The target was an IDEAL domain-containing protein from Metabacillus, possibly a single domain of it: MKIPSKKDNEKSILAIARWKMENEFLLKMLKNSFLQYGRDLDIDPLSKDDSLQLIEKITNEKDKDTEWYEVVEDVVYSYLTNQE

Starting nanobody (both chains numbered sequentially): QVQLQESGGGLVQAGGSLRLSCAASGIIISSVVVAWYRQTPGKQRERIAIIFLGGEIYYVDSVKGRFTISRDDAKNTMYLQMNSLIPEDTAVYYCNLLRLRGGRLDHFWGRGTQVTVSS

Co-folded model of the target and the binder:
Amino acid sequence: MKIPSKKDNEKSILAIARWKMENEFLLKMLKNSFLQYGRDLDIDPLSKDDSLQLIEKITNEKDKDTEWYEVVEDVVYSYLTNQE
Amino acid sequence: QVQLQESGGGLVQAGGSLRLSCAASGIIISSVVVAWYRQTPGKQRERIAIIFLGGEIYYVDSVKGRFTISRDDAKNTMYLQMNSLIPEDTAVYYCNLLRLRGGRLDHFWGRGTQVTVSS
């Protein structure tokens, strides 16, 4: 059985905060994309785990043939429809 | 109970027009995101037109300028007007509703209507 430690929690919070600081334009695109579907992240935020998952997907799915807004939309739609 | 009934598909010559309809019951379409998808054999279903909750409309490039998504809130029906049809538009067309519940989207699908465009 794995028990979450205080140290693991702090790493996740810091990683999310750093990404937000380094990627303000992507954060704005992300918030706008959620809002188009009716979810206001300022009122109903993502969990820490979901935030890390979305950040990783956005970072990993961008390539030279896609635009950032396309990546963000795909990631948000996949998350909201729970197609896992 | 949510039900979607598509109509208006059929066979049409290239250059022609069709209007697809999707009548909804058990859900108010003005309160959800509405979209049209299409699917050709062997390929994944493609979202071609969407109306977001704020009323913003998007189209994929292949249909932009030729197709128009709309809705009639009084009839609880959405539409896809398809002009200047080409053989590449041949597909099964599906209406789709996306309702936000618990921070996630529930989607509802119609059964689809065949559109065949002959050269």

All structures and outcomes described here were computed, and none rests on a measurement.

The first mutant carried Val33Leu in CDR1, a change predicted to be highly unfavorable for binding. Binder Val33 had rested against target Tyr37, whereas the leucine version could not be placed reliably on the target. The longer side chain may have crowded a closely fitting contact. The starting design remained the running best.

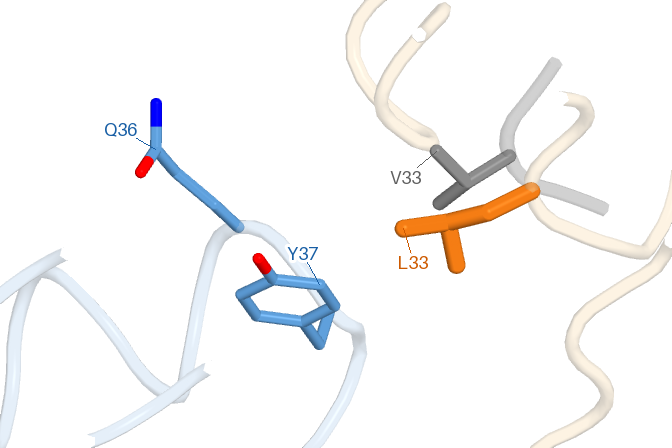
Val33Leu beside target Gln36 and Tyr37, with the old side chain in gray, the new one in orange and target residues in blue. Dashes in these pictures mark polar contacts in a single prediction; the discussion ignores those that don't recur across predictions.

With Phe52Pro in CDR2, the modelled binding was far looser than that of the running best. The phenylalanine ring had lain against target Gln36 and Tyr37, and no dependable complex emerged for the mutant. Proline offers much less reach and restricts the backbone, either of which could have disturbed this contact.

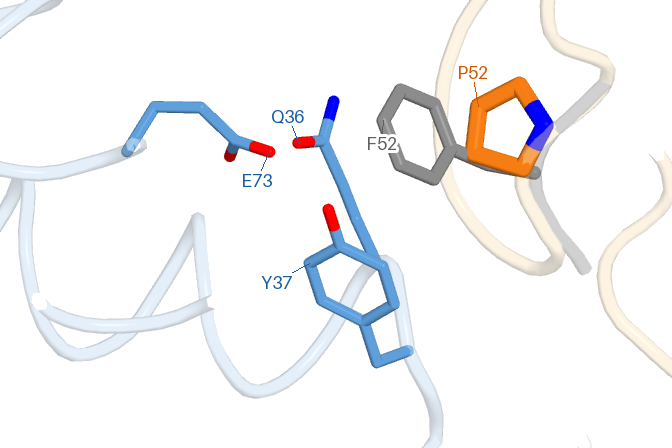
Phe52Pro overlaid on the earlier design's pose, with target Gln36, Tyr37 and Glu73.

Following Gly103Met in CDR3, the nanobody was expected to bind less tightly. The glycine backbone had formed a hydrogen bond with target Arg39, but the mutant's placement was uncertain. Glycine permits backbone angles that other residues disfavor, so methionine may have distorted the loop that presented this bond.

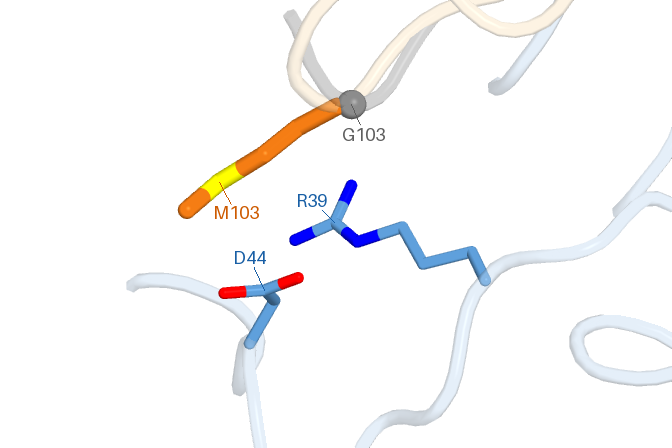
Gly103Met with target Arg39 and Asp44.

Leu100Ile and Leu105Ile, made together in CDR3, gave a much worse predicted binder. Binder Leu100 had contacted target Gly38 and Arg39, while Leu105 had nestled among target Tyr37, Leu80 and Thr81 and shared a main-chain hydrogen bond with Leu80. The mutant had no well-defined binding mode. Branching closer to the backbone may have spoiled the fit, although this mutant could not separate the two changes.

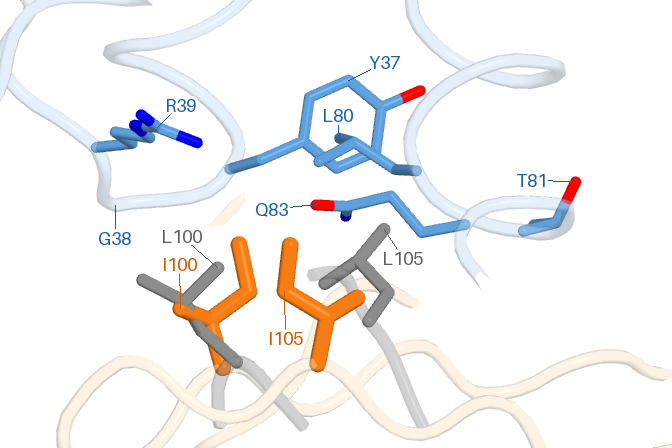
Leu100Ile and Leu105Ile with target Tyr37, Gly38, Arg39, Leu80 and Thr81.

The Ile50Val substitution in CDR2 was about neutral for predicted affinity. Binder Ile50 had only grazed target Tyr37, and the shorter valine made no consistent contact. The missing methyl group apparently contributed little, and the change was not carried forward.

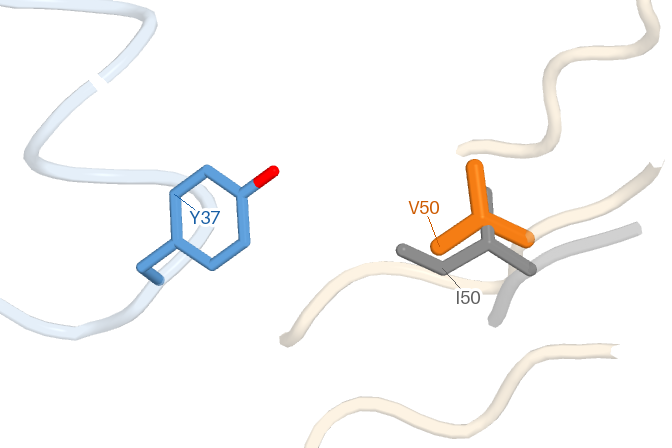
Ile50Val with target Tyr37.

The computed effect of Leu105Trp in CDR3 was strongly unfavorable. Leucine had fitted between target Tyr37, Leu80 and Thr81, but tryptophan left the complex poorly defined. The indole was probably too bulky for that space and may have pushed the loop away from its backbone bond to Leu80.

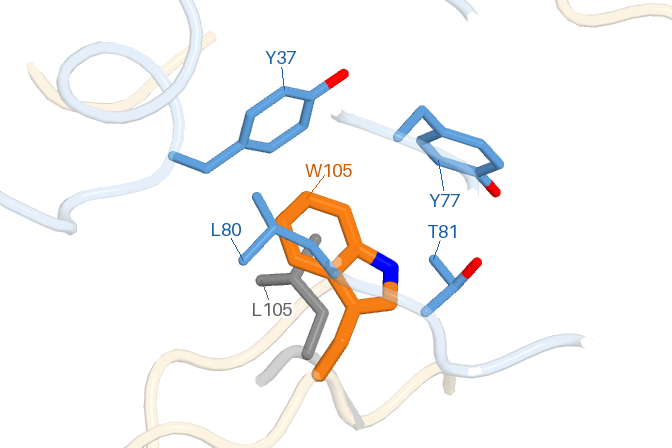
Leu105Trp overlaid on the earlier design's pose, with target Tyr37, Tyr77, Leu80 and Thr81.

The CDR3 mutant His107Tyr was predicted to bind more loosely than the running best. Histidine had made only marginal contact with target Thr81, yet the tyrosine version could not be positioned with confidence. So slight a contact did not explain the loss.

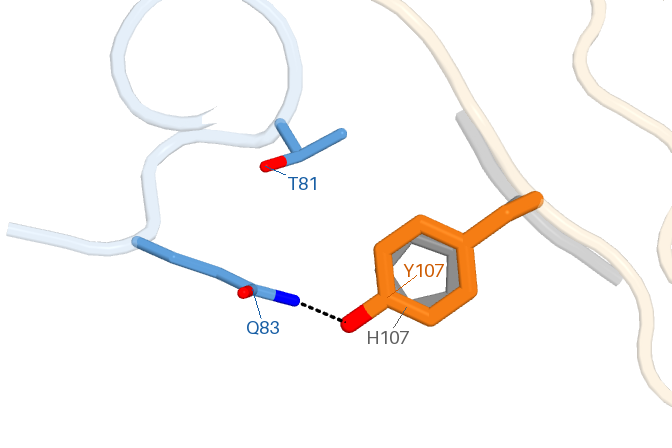
His107Tyr with target Thr81 and Gln83.

After Leu105Phe, the nanobody was expected to hold the target far less tightly. No trustworthy arrangement replaced leucine's contacts with target Tyr37, Leu80 and Thr81. As with tryptophan, hydrophobic character was not enough, which suggested that a rigid aromatic ring had an unsuitable shape for this site.

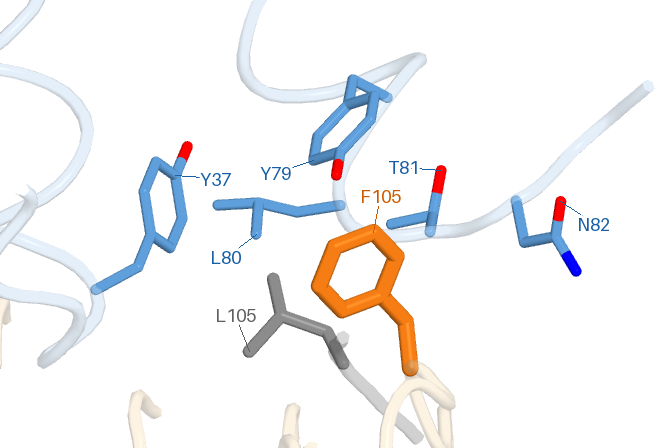
Leu105Phe overlaid on the earlier design's pose, with target Tyr37, Tyr79, Leu80, Thr81 and Asn82.

Combining Phe52Leu in CDR2 with Leu98Asp in CDR3 produced a far worse binder in the predictions. Binder Phe52 had covered target Gln36 and Tyr37, and Leu98 had brushed target Tyr77; the mutant's contacts could not be assigned. Reduced packing at position 52, the cost of placing a carboxylate at a formerly nonpolar position, or both could have been responsible.

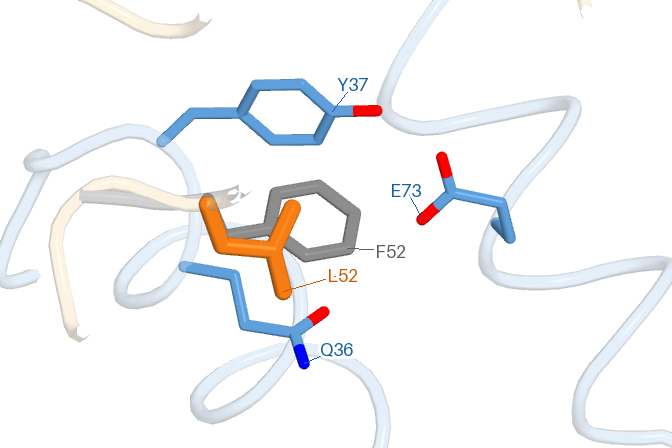
Phe52Leu overlaid on the earlier design's pose, with target Gln36, Tyr37 and Glu73.

The paired substitutions Phe52Trp and Gly103Asn sharply reduced predicted affinity. They altered both the CDR2 contact with target Gln36 and Tyr37 and the CDR3 residue bonded to target Arg39, and no reliable complex resulted. An oversized ring and a less flexible loop were both plausible causes.

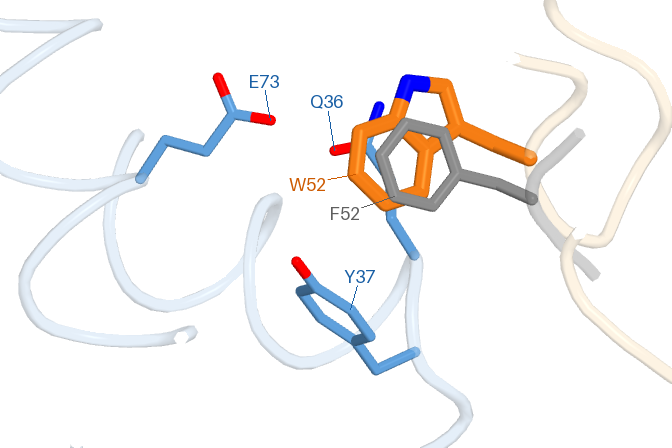
Phe52Trp with target Gln36, Tyr37 and Glu73.

Phe52Val together with Gly103Thr was computed to be very unfavorable for binding. The mutant's position was again unresolved. Valine may have been too short to replace the ring against target Gln36 and Tyr37, and β-branched threonine may have strained the backbone near target Arg39. Neither change was tested alone, and the starting design was still the running best.

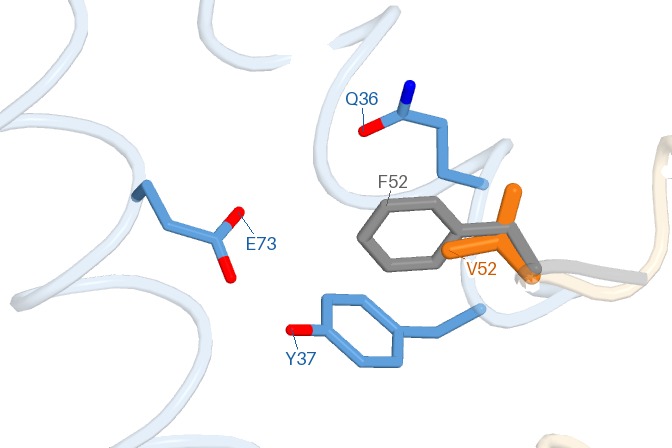
Phe52Val overlaid on the earlier design's pose, with target Gln36, Tyr37 and Glu73.

With Glu56Asn in CDR2, predicted binding was tighter than that of the running best. Glutamate had made no persistent contact, whereas asparagine lightly touched target Gln36, and nearby binder Leu53 gained packing against target Tyr37. Replacing a negative charge with a neutral amide may have let the loop settle more closely, since the direct contact seemed too small to account for the gain. This mutant became the running best.

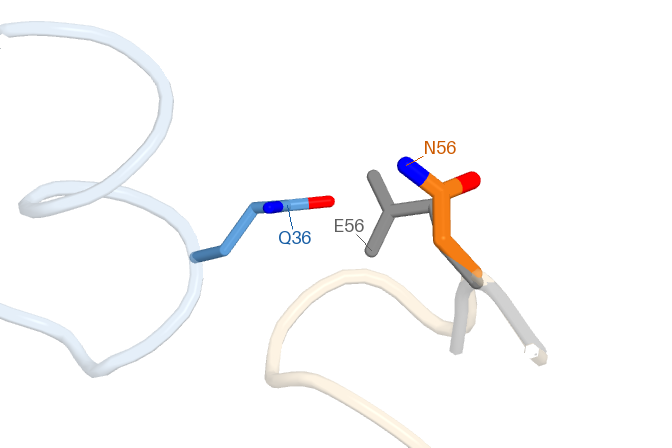
Glu56Asn with target Gln36.

Following Phe52Tyr on this new background, the nanobody was expected to bind much less tightly. Phenylalanine had still leaned on target Gln36 and Tyr37, but tyrosine yielded no credible binding mode. Since the two differ only by a hydroxyl, the tip of the ring may have lacked room for it or a suitably placed hydrogen-bond partner.

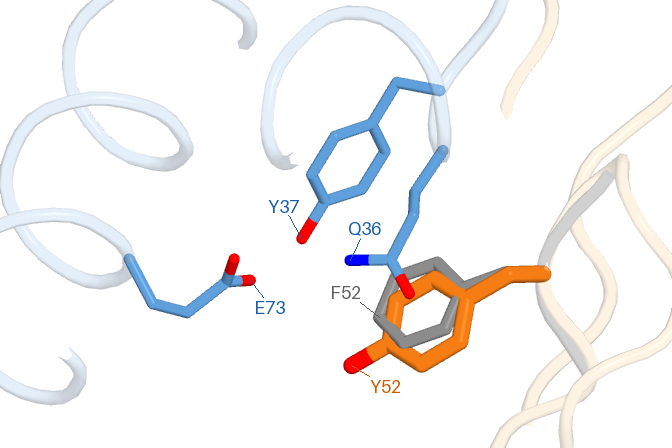
Phe52Tyr overlaid on the earlier design's pose, with target Gln36, Tyr37 and Glu73.

Phe52Lys in CDR2 and Arg104Lys in CDR3 jointly gave a better predicted binder. Lys52 preserved the packing against target Gln36 and Tyr37 while adding a hydrogen bond to Gln36 and a salt bridge to target Glu73. Its flexible hydrocarbon stem appeared to stand in for the ring while delivering a positive charge to the carboxylate.

Binder Arg104 had formed a salt bridge with target Asp50 but had also sat near the like charge of target Arg39. Lys104 shed both interactions and a hydrogen bond to the side chain of target Tyr79. It kept the bond to the Tyr79 backbone and the packing against Tyr79 and Leu80, and it bonded to target Asn82. Elsewhere, binder Arg47 and Leu98 settled against target Tyr77 and binder Leu53 against target Gln36, while Arg47 lost its hydrogen bond to target Tyr37. Better charge matching may have underlain the gain, but neither change could be credited alone. Both were carried into the running best.

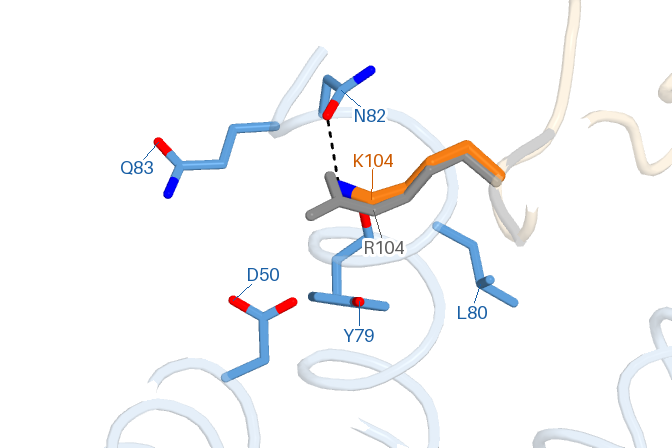
Arg104Lys with target Asp50, Tyr79, Leu80 and Asn82.

The Leu105Ile substitution, now made singly, reduced predicted affinity. Isoleucine retained the main-chain bond to target Leu80 and the contacts with Leu80 and Thr81, but no longer packed against target Tyr37. Leucine's more distant branch point probably allowed it to span both sides of the site, and leucine was kept.

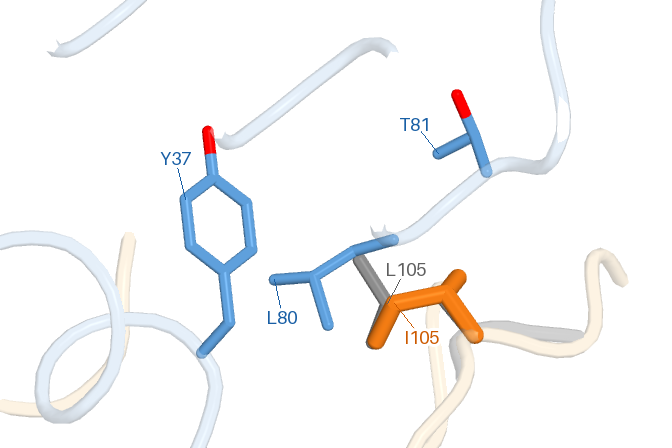
Leu105Ile with target Tyr37, Leu80 and Thr81.

The modelled effect of Tyr58Trp in CDR2 was roughly neutral. Tyrosine had had no stable contact with the target; tryptophan just reached target Glu73, and binder Ile50 gained contact with target Tyr77. These additions seemed to bring no net benefit, and the running best was unchanged.

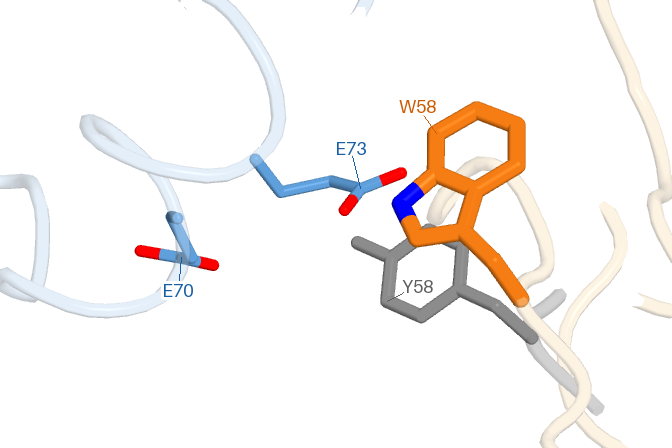
Tyr58Trp with target Glu70 and Glu73.

A mutant with Val33Ile in CDR1 and Leu105Met in CDR3 was predicted to bind far more loosely than the running best. Ile33 still met target Tyr37, and Met105 kept all of leucine's partners, including the backbone bond to target Leu80. Only the packing of binder Leu53 against target Gln36 disappeared. The contacts thus did not explain so large a loss, nor could it be assigned to one change.

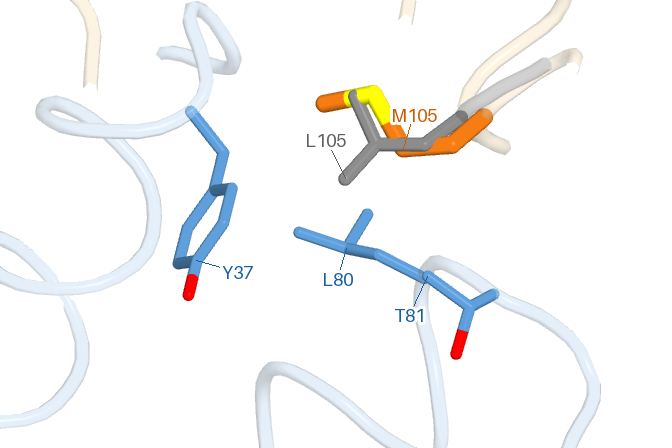
Leu105Met with target Tyr37, Leu80 and Thr81.

The best design overall carried Phe52Lys, Glu56Asn and Arg104Lys. It was predicted to bind far better than the starting nanobody, with moderate confidence in its modelled interface.

Final sequence: QVQLQESGGGLVQAGGSLRLSCAASGIIISSVVVAWYRQTPGKQRERIAIIKLGGNIYYVDSVKGRFTISRDDAKNTMYLQMNSLIPEDTAVYYCNLLRLRGGKLDHFWGRGTQVTVSS

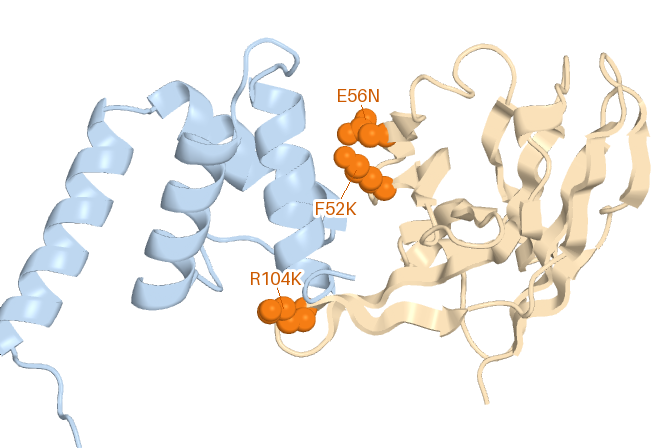
The whole final complex, with the target in pale blue, the binder in pale orange and the side chains that differ from the start as orange spheres.

Taken together, the predictions favored closely fitting aliphatic side chains around target Tyr37: valine at binder position 33 and leucine at 53 and 105. These two leucines also made main-chain hydrogen bonds to target Gln36 and Leu80, respectively. Binder Leu100 and a flexible Gly103 suited the target loop around Arg39. Target Tyr77 was held by a hydrogen bond from the binder's own framework Tyr37 and by packing from Arg47 and Leu98, and Arg47 also paired with target Glu73. Among polar residues, the predictions preferred a neutral amide at 56 and, as a pair, lysines at 52 and 104, one reaching target Glu73 and the other lying along target Tyr79, Leu80 and Asn82.

The predictions disfavored enlarging binder Val33, replacing Gly103, exchanging Leu105 for an aromatic or β-branched residue, and placing proline or tyrosine at 52 or tyrosine at 107. Other hydrophobic replacements at 52, aspartate at 98, isoleucine at 100 and methionine at 105 appeared only in unfavorable double mutants, so the case for avoiding each of them was less direct.